# A nanobody against a PemK-like, MazF-like toxin

Our starting design was a nanobody of 116 residues, modelled with its three binding loops laid across the strands of its target, a PemK-like, MazF-like toxin of a type II toxin-antitoxin system.

Target sequence: MTWPNQRLWQPYVGLVAVLPRDYYNERDPHARRPTVVVRVRQTDRACLVMTRTSDPLINHTGDIWHDKDPELLCDRQGWWQPHRVHPVDFGAYDDEDTKPHKRMTGDLLARIIAAYEEFA

Starting design: QLQLVESGGGLVQAGGSMRLSCAASGTSNIFGMGWHRQAPGKQRELVAKIFGRRITYDDSVKGRFTISRDNTKNTVYLQMNSLKVEDTAVYYCAAERVYNPDKTYWGQGTQVTVSS

Computed backbone of the complex, before any changes:
């Protein structure tokens, strides 16, 4: 018995994972951050991910505030950063240190996508 | 505005080596960088590309060419070893940004000529 299973799986817009910085930006001062996929490039087998910060001491103009949300792996309030978008290879999401994965939906995702697209 | 400047081309004997460089200026928001080439009378083709942590090579250059990237300088390199006459082409640097990633930015090209 076979399913057309793993050849069709790929990251999707709204996928949330806490990624080690080596996957997206080795110069990030934090070792890991919550990220959300905002764009998928199938031909390159890569995603673009937006990062989240909980640092209240920086300028958040244009950022998207998001209260703590354990269902999305966010243990405190923070801000999604439309100016912080990075490429991540599809294969990163197969690695154990990028799991678990959660799905963001609804108004929060819509606001995040709109903000990303405004930068384009 | 993203600008790309290639360097390092020229004439080399078959079996020799050459290193191409491409520096990007004007932004740090680069999705990927790579090299394409166009031989006389042929269409431009991908040689090698880096995006994120993934590297892709055309089959004709695997094992002979190595692409690398210095993210601190937004610079990509192509080390070409064991060069063959059929590697003769204009080599173009290409880059894509994380914002509007469907647009490809091109350098002016650098000629690589491999003599037998």
């Amino acid at each position: 018995m076979t399913w057309p299973n793993q050849r069709l799986w790929q990251p999707y817009v709204g996928l949330v994972a806490v990624l080690p910085r080596d996957y997206y930006n080795e110069r990030d001062p934090h070792a890991r951050r919550p990220t959300v996929v905002v764009r998928v490039r199938q031909t390159d087998r890569a995603c673009l991910v937006m990062t989240r910060t909980s640092d209240p001491l920086i300028n958040h103009t244009g950022d998207i505030w998001h209260d703590k949300d354990p269902e999305l792996l966010c243990d405190r309030q923070g801000w999604w950063q439309p100016h912080r978008v990075h490429p991540v290879d599809f294969g990163a999401y197969d690695d154990e240190d990028t799991k678990p994965h959660k799905r963001m939906t609804g108004d929060l995702l819509a606001r995040i996508i709109a903000a990303y697209e405004e930068f384009a | 505005q993203l600008q790309l400047v290639e360097s390092g081309g020229g004439l080399v004997q078959a079996g020799g080596s050459m290193r191409l460089s491409c520096a990007a200026s004007g932004t740090s928001n680069i999705f990927g960088m790579g090299w394409h080439r166009q031989a006389p009378g042929k269409q431009r083709e991908l040689v090698a590309k880096i995006f994120g942590r993934r590297i892709t090579y055309d089959d004709s250059v695997k094992g002979r060419f190595t692409i690398s990237r210095d993210n601190t300088k937004n610079t990509v390199y192509l080390q070409m070893n064991s060069l063959k006459v059929e590697d003769t082409a204009v080599y173009y640097c290409a880059a894509e940004r994380v914002y509007n990633p469907d647009k490809t930015y091109w350098g002016q090209g650098t000629q690589v000529t491999v003599s037998s």

Numbering runs sequentially along each chain, not by an antibody scheme. All the structures and outcomes here were predicted by computation, and none was tested by experiment.

In the middle of the interface, F31 of the binder's CDR1 lay against target R41, D44, A46, L48 and P87. On one side, CDR3 placed V98 and Y99 by target V85 and Y116, while its E96 and D102 paired with target R41 and R39, respectively. On the other, CDR2 set K49 and F51 against target D44 and reached toward target Y23 and R45.

## The centre and the CDR3 flank

The first candidate carried K49→S in CDR2 and was predicted to bind worse than the start. The lysine had formed a salt bridge with target D44, although it also sat near the positive charge of target R41. With serine, the complex could not be modelled reliably. Serine is short and uncharged, so the bridge was probably worth more than the repulsion cost.

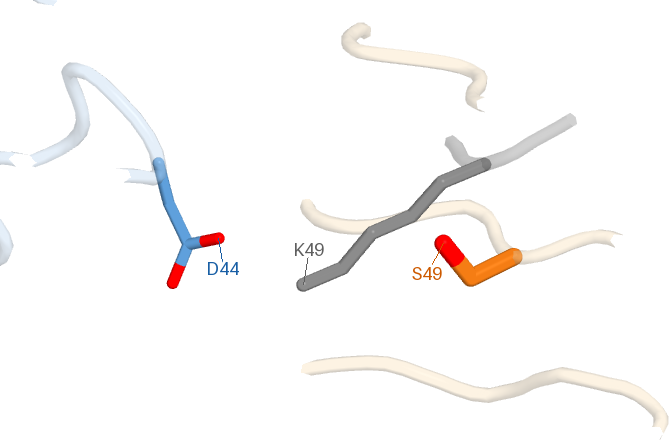
K49→S beside target D44, with the old side chain in gray, the new one in orange and the target in blue. The close-ups each come from a single predicted structure, whose polar contacts are dashed; the text follows the consensus of the predictions, so the two can differ.

F31→Y, in CDR1, also lowered predicted affinity. Tyrosine adds only a hydroxyl, yet the binder had no dependable placement. The phenylalanine's neighbours included target A46, L48 and P87, and a polar group may be costly to bury among such nonpolar side chains.

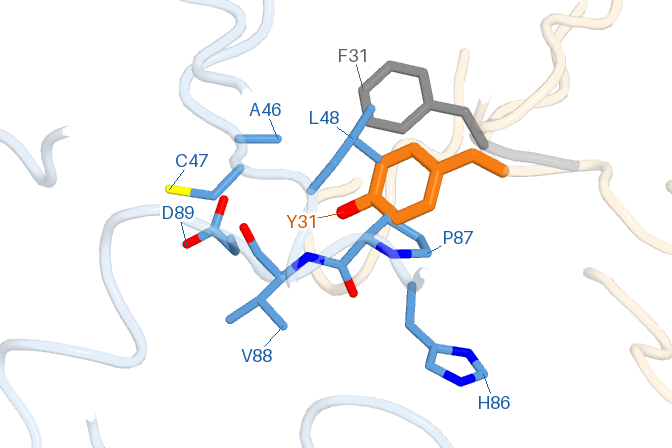
F31→Y laid onto the earlier design's pose, with target A46, L48, P87 and D89.

In CDR3, Y99→L was computed to be strongly unfavorable. The tyrosine had rested against target V85, Y116, F119 and A120 and hydrogen-bonded to the backbone of target P82. The leucine complex was too uncertain to interpret, but the result suggested that hydrophobicity alone could not replace a long, flat side chain with a polar tip.

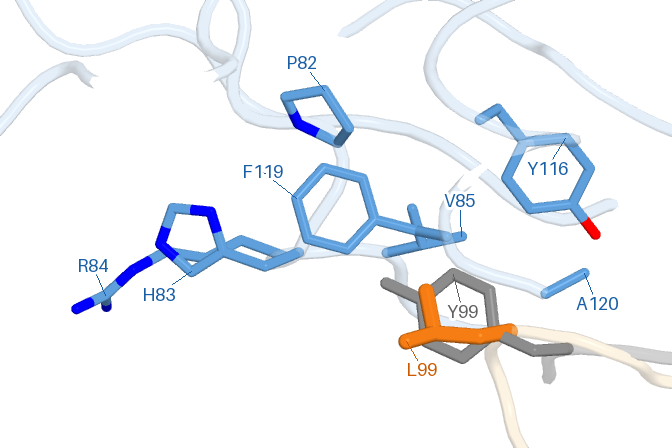
Y99→L among target P82, V85, Y116, F119 and A120.

## CDR2 and the surface around target D89

The next candidate, G52→A/T56→D, was predicted to bind better than the start and became the best design so far. Glycine had made no lasting contact, whereas alanine's methyl group met target P87, V88 and D89. Position 56 had no steady contact before or after. Elsewhere, binder R54 stopped leaning on target R45, and framework T72 left target R27. Alanine seemed the likelier contributor, but the substitutions were not separated, and both were carried forward.

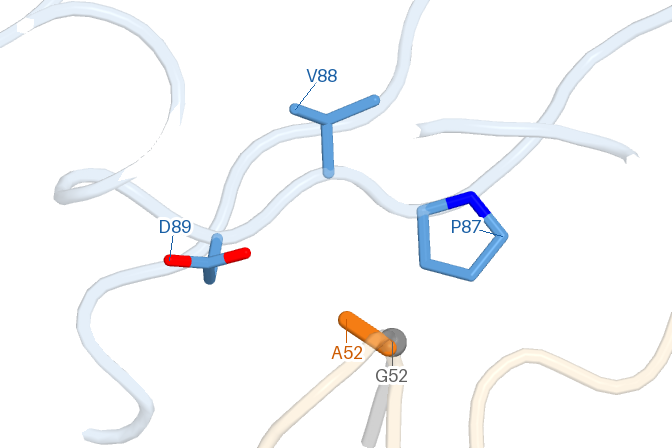
G52→A beside target P87, V88 and D89.

On that background, R54→V raised predicted affinity again and was kept. The arginine had hydrogen-bonded to the backbone of target D44 and touched target D89, but it held a positive charge near target R45. Valine retained only the contact with target D89. Relief of the repulsion plausibly outweighed the lost hydrogen bond.

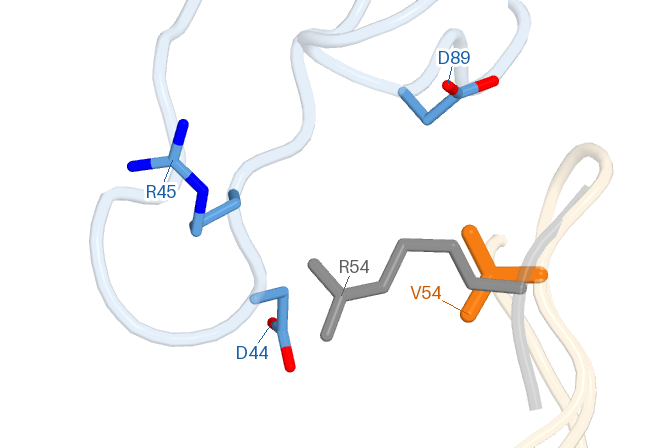
R54→V with target D44, R45 and D89.

Next door, R53→L was expected to hurt considerably. In the best design so far, this arginine formed salt bridges with target D89 and D95 and lay against target Y23 and A92. Leucine only grazed target D22 and D89, apparently having little to offer such an acidic patch.

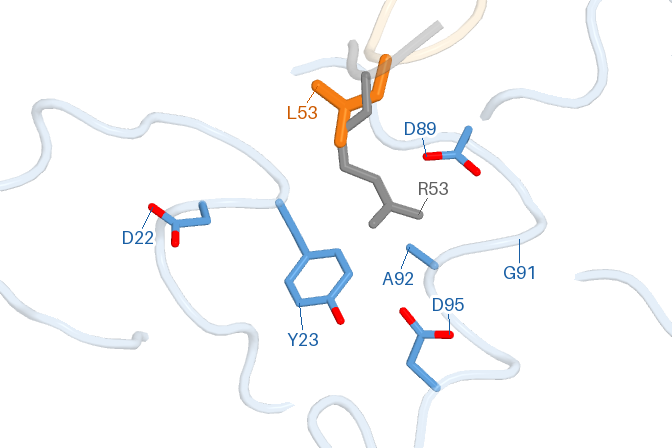
R53→L with target D22, Y23, D89, A92 and D95.

With A52→L, predicted affinity was much lower. Leucine still met target P87 and V88, as alanine had, and added target D89, while binder D102 gained a salt bridge to target R41. However, binder R53 lost its contacts with target Y23, A92 and D95. The extra bulk may have pushed this neighbour out of position.

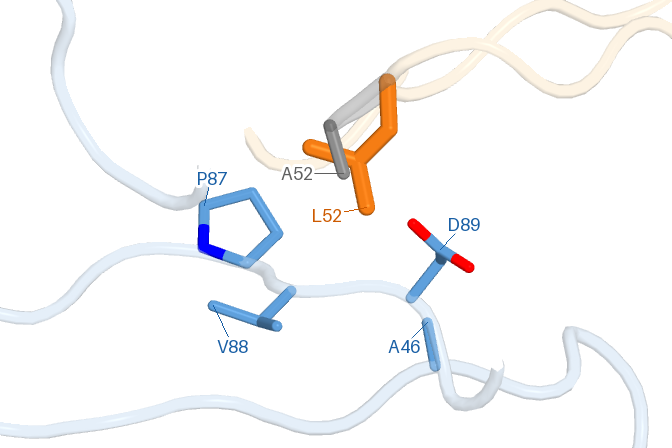
A52→L beside target A46, P87, V88 and D89.

## The nonpolar patches and the acidic rim

Back in CDR3, Y99→N was predicted to impair binding severely. Asparagine hydrogen-bonded to the backbone of target F119 and stayed against target F119 and A120. It gave up the tyrosine's contacts with target V85 and Y116, along with its hydrogen bonds to the backbone of target P82 and H83. A small polar residue seemed unable to span the site.

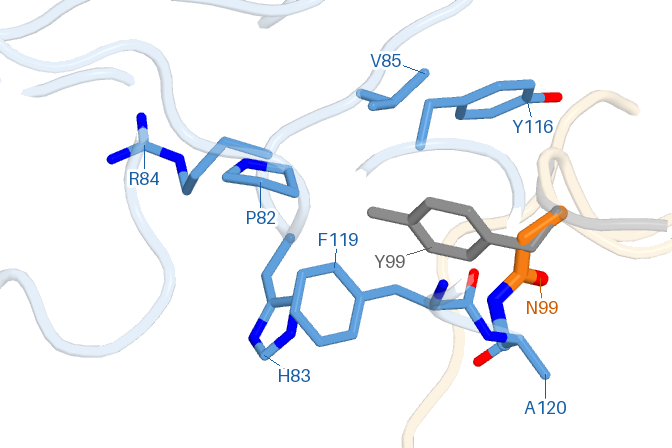
Y99→N among target P82, H83, V85, Y116, F119 and A120.

The candidate F31→Q/A52→H was predicted to bind far worse, and it yielded no trustworthy arrangement of the two proteins. Both original residues had touched target P87. Glutamine put an amide in place of a nonpolar ring, and histidine put a ring where a methyl had fitted. Either could have been responsible.

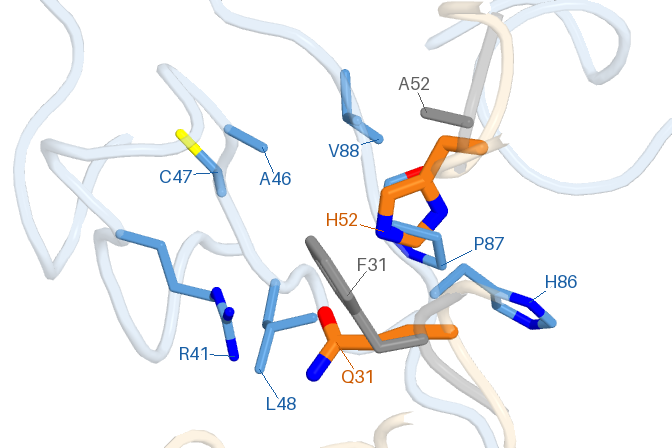
F31→Q/A52→H laid onto the earlier design's pose, with target R41, A46, L48, P87 and V88.

G32→S/V54→Y, spanning CDR1 and CDR2, was computed to be highly unfavorable. Neither glycine nor serine at position 32 engaged the target steadily. Tyrosine kept valine's contact with target D89 and added target W3, and binder A52, R53 and D102 gained contacts too. The contacts did not explain this result.

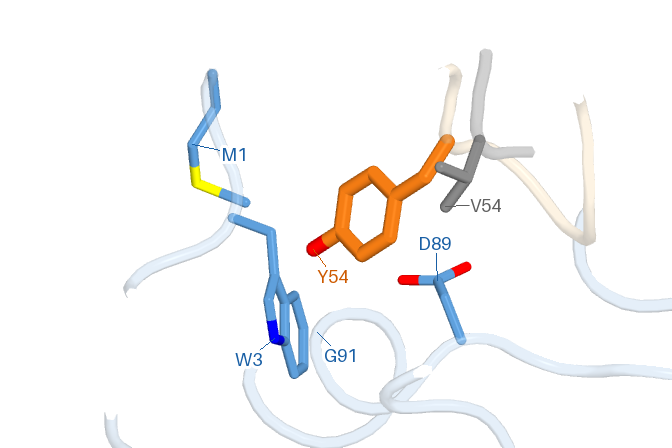
V54→Y with target M1, W3, D89 and G91.

Predicted affinity was also far lower with R53→F. The ring merely brushed target D22 and Y23, the arginine's salt bridges to target D89 and D95 were gone, and binder A52 slipped off target V88. As with leucine, a nonpolar side chain appeared to be a poor partner for these carboxylates.

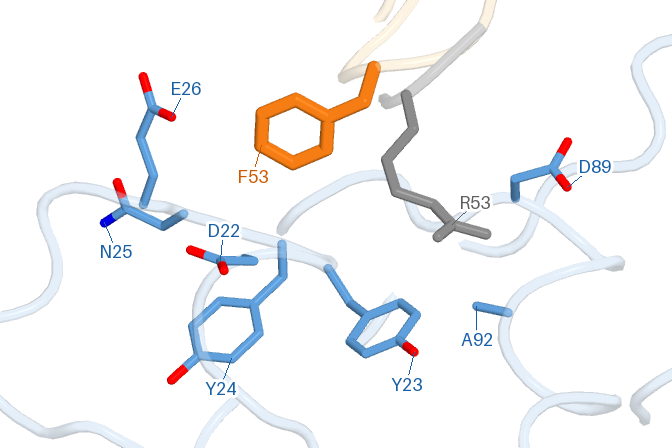
R53→F with target D22, Y23, D89 and A92.

I30→R/V98→F was expected to hurt badly, and its binding mode remained unresolved. I30 of CDR1 had only skimmed target P87, whereas V98 of CDR3 had nestled against target L48 and V85, with a backbone hydrogen bond to target Y116. Phenylalanine might have overfilled that space, although the new charge at position 30 could not be ruled out.

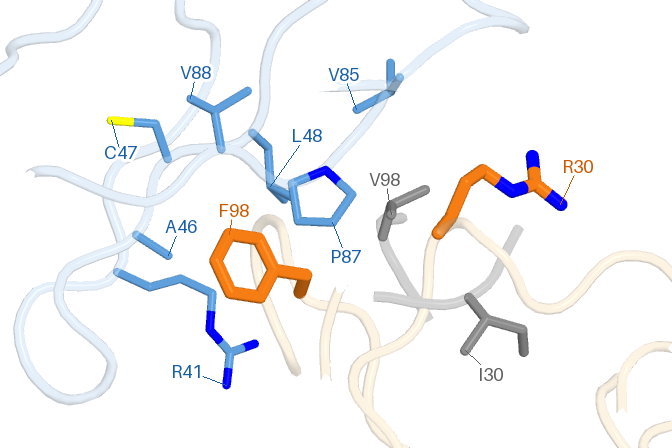
I30→R/V98→F laid onto the earlier design's pose, with target R41, L48, V85 and P87.

R53→N was predicted to improve binding. Asparagine gave up the arginine's salt bridges and its reach to target Y23 and A92, and instead sat against target D89 and hydrogen-bonded to it. Binder K49 gained a hydrogen bond to the backbone of target T43, binder A52 met target D89, and binder V54 met target R45. Meanwhile, binder F31, F51 and P101 each shed some packing.

Taken with leucine and phenylalanine, this suggested that position 53 needed a polar partner for target D89, but not necessarily a charge. Asparagine joined A52, V54 and D56 in the best design so far.

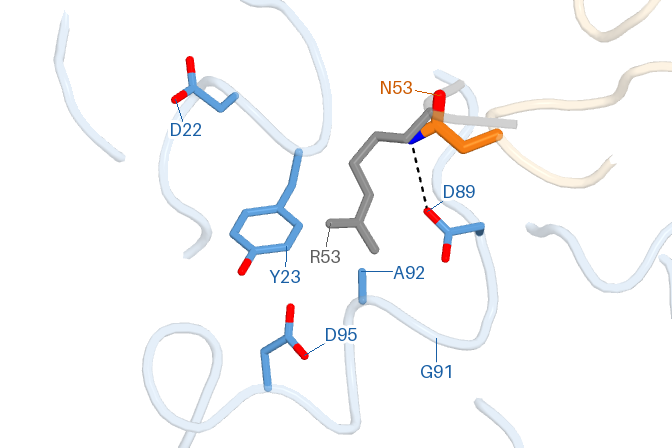
R53→N with target Y23, D89, A92 and D95.

## Across the target's strands and their edges

F31→D was predicted to bind much worse than that design. The phenylalanine had lain against target R41, A46, L48 and P87, and with aspartate no convincing complex emerged. Even with an arginine nearby, placing a small charged group on this largely nonpolar surface was probably too costly.

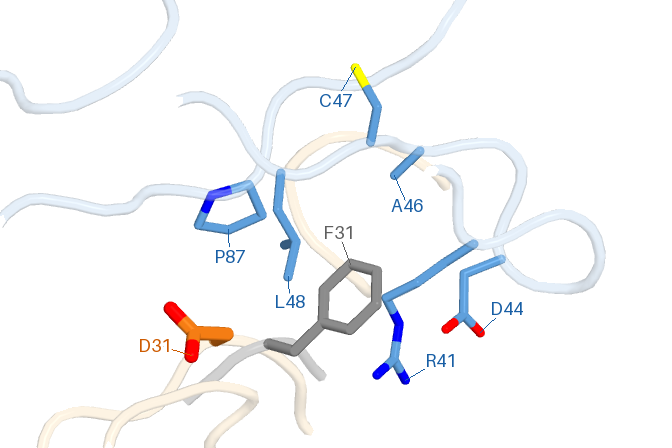
F31→D among target R41, D44, A46, L48 and P87.

For I30→V/Y99→I, predicted affinity was far lower, and the binder's position was uncertain. Valine trimmed a residue that scarcely reached target P87. Isoleucine removed the ring that had lain by target V85, Y116 and F119, and with it the hydroxyl. The earlier single substitutions at position 99 made this the stronger suspect, though the pair could not settle the matter.

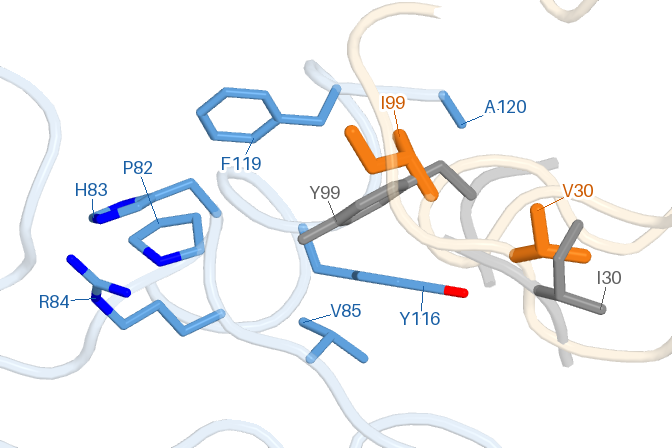
I30→V/Y99→I, with target P82, V85, Y116, F119 and A120.

In CDR3, P101→Y was computed to be very unfavorable. Proline had rested on target R39, with its backbone hydrogen-bonded to target R41. Tyrosine touched and hydrogen-bonded to target R39, but the backbone bond disappeared, as did the salt bridge from binder D102 to target R39. Binder K49 and V54 lost contacts as well. Proline's rigidity may have held the loop in a shape that suited both target arginines.

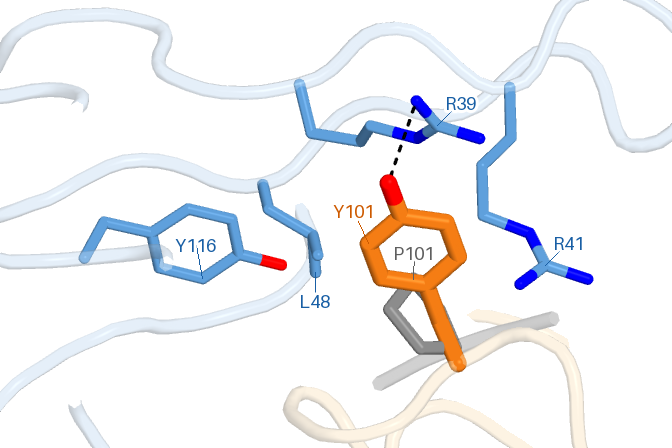
P101→Y with target R39, R41, L48 and Y116.

A52→K was predicted to impair binding greatly. Lysine traded alanine's close fit against target P87, V88 and D89 for hydrogen bonds to the backbone of target Y23 and P87. Around it, binder F51 changed partners, binder K49 lost target T43, and binder V54 lost target R45. Like leucine, a large residue here seemed to disturb the rest of CDR2.

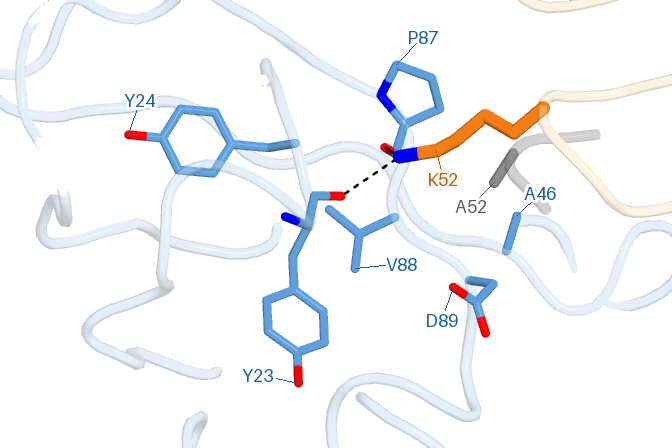
A52→K with target Y23, A46, P87, V88 and D89.

The combination F31→P/Y99→F was expected to hurt a great deal. Proline kept contact with target L48 and P87 but not with target R41 or A46, which binder F51 now touched. Phenylalanine at position 99 stayed by target V85, Y116 and F119 and added target H83, but it lost target A120 and the hydrogen bond to target P82. With both sites altered, the cost of removing the hydroxyl alone remained unknown.

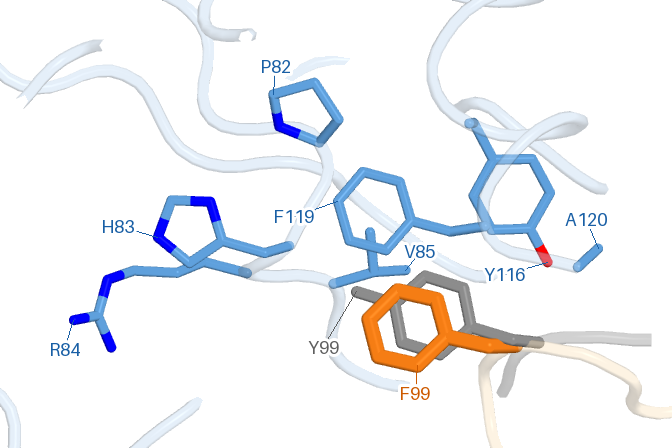
Y99→F among target P82, H83, V85, Y116, F119 and A120.

F31→V gave much lower predicted affinity. Valine reached only target P87, where the ring had also covered target R41, A46 and L48. Binder F51 again picked up target R41 and A46, while binder A52 lost target V88 and D89. Binder K49 lost its bond to target T43 and came near the like charge of target R41. Valine was nonpolar, but presumably too small to fill the site.

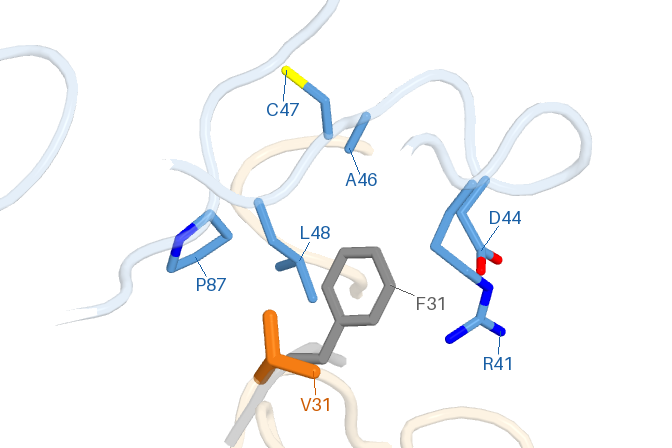
F31→V among target R41, A46, L48 and P87.

## The interface as a whole

The best design overall carried G52→A/R53→N/R54→V/T56→D, all in CDR2. It was predicted to bind far better than the start, and its interface was modelled with confidence.

Final design: QLQLVESGGGLVQAGGSMRLSCAASGTSNIFGMGWHRQAPGKQRELVAKIFANVIDYDDSVKGRFTISRDNTKNTVYLQMNSLKVEDTAVYYCAAERVYNPDKTYWGQGTQVTVSS

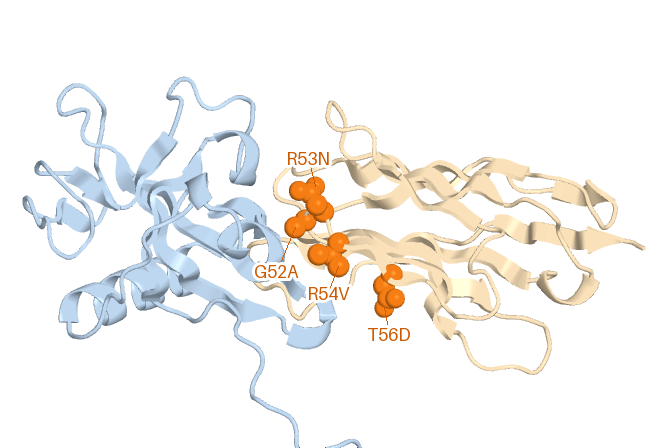
The whole final complex, with the target in pale blue, the binder in pale orange and the side chains that differ from the start as orange spheres.

So what did this target want from a binder? The predictions favored two aromatic anchors: phenylalanine at binder position 31, over target A46, L48 and P87, and tyrosine at 99, stretching from target P82 to Y116 and F119. They favored proline at 101 and lysine at 49, the latter opposite target D44. Binder E96 and D102 complemented the target's arginines, though neither was varied, and binder V98 was changed only in a pair.

Around target D89, the predictions favored compact binder side chains: alanine at 52, which arrived together with aspartate at 56, a hydrogen-bonding asparagine at 53, and an uncharged valine at 54, near target R45. They argued against bulk at 52, nonpolar residues at 53, added polarity at 31, and loss of the aromatic ring at either anchor.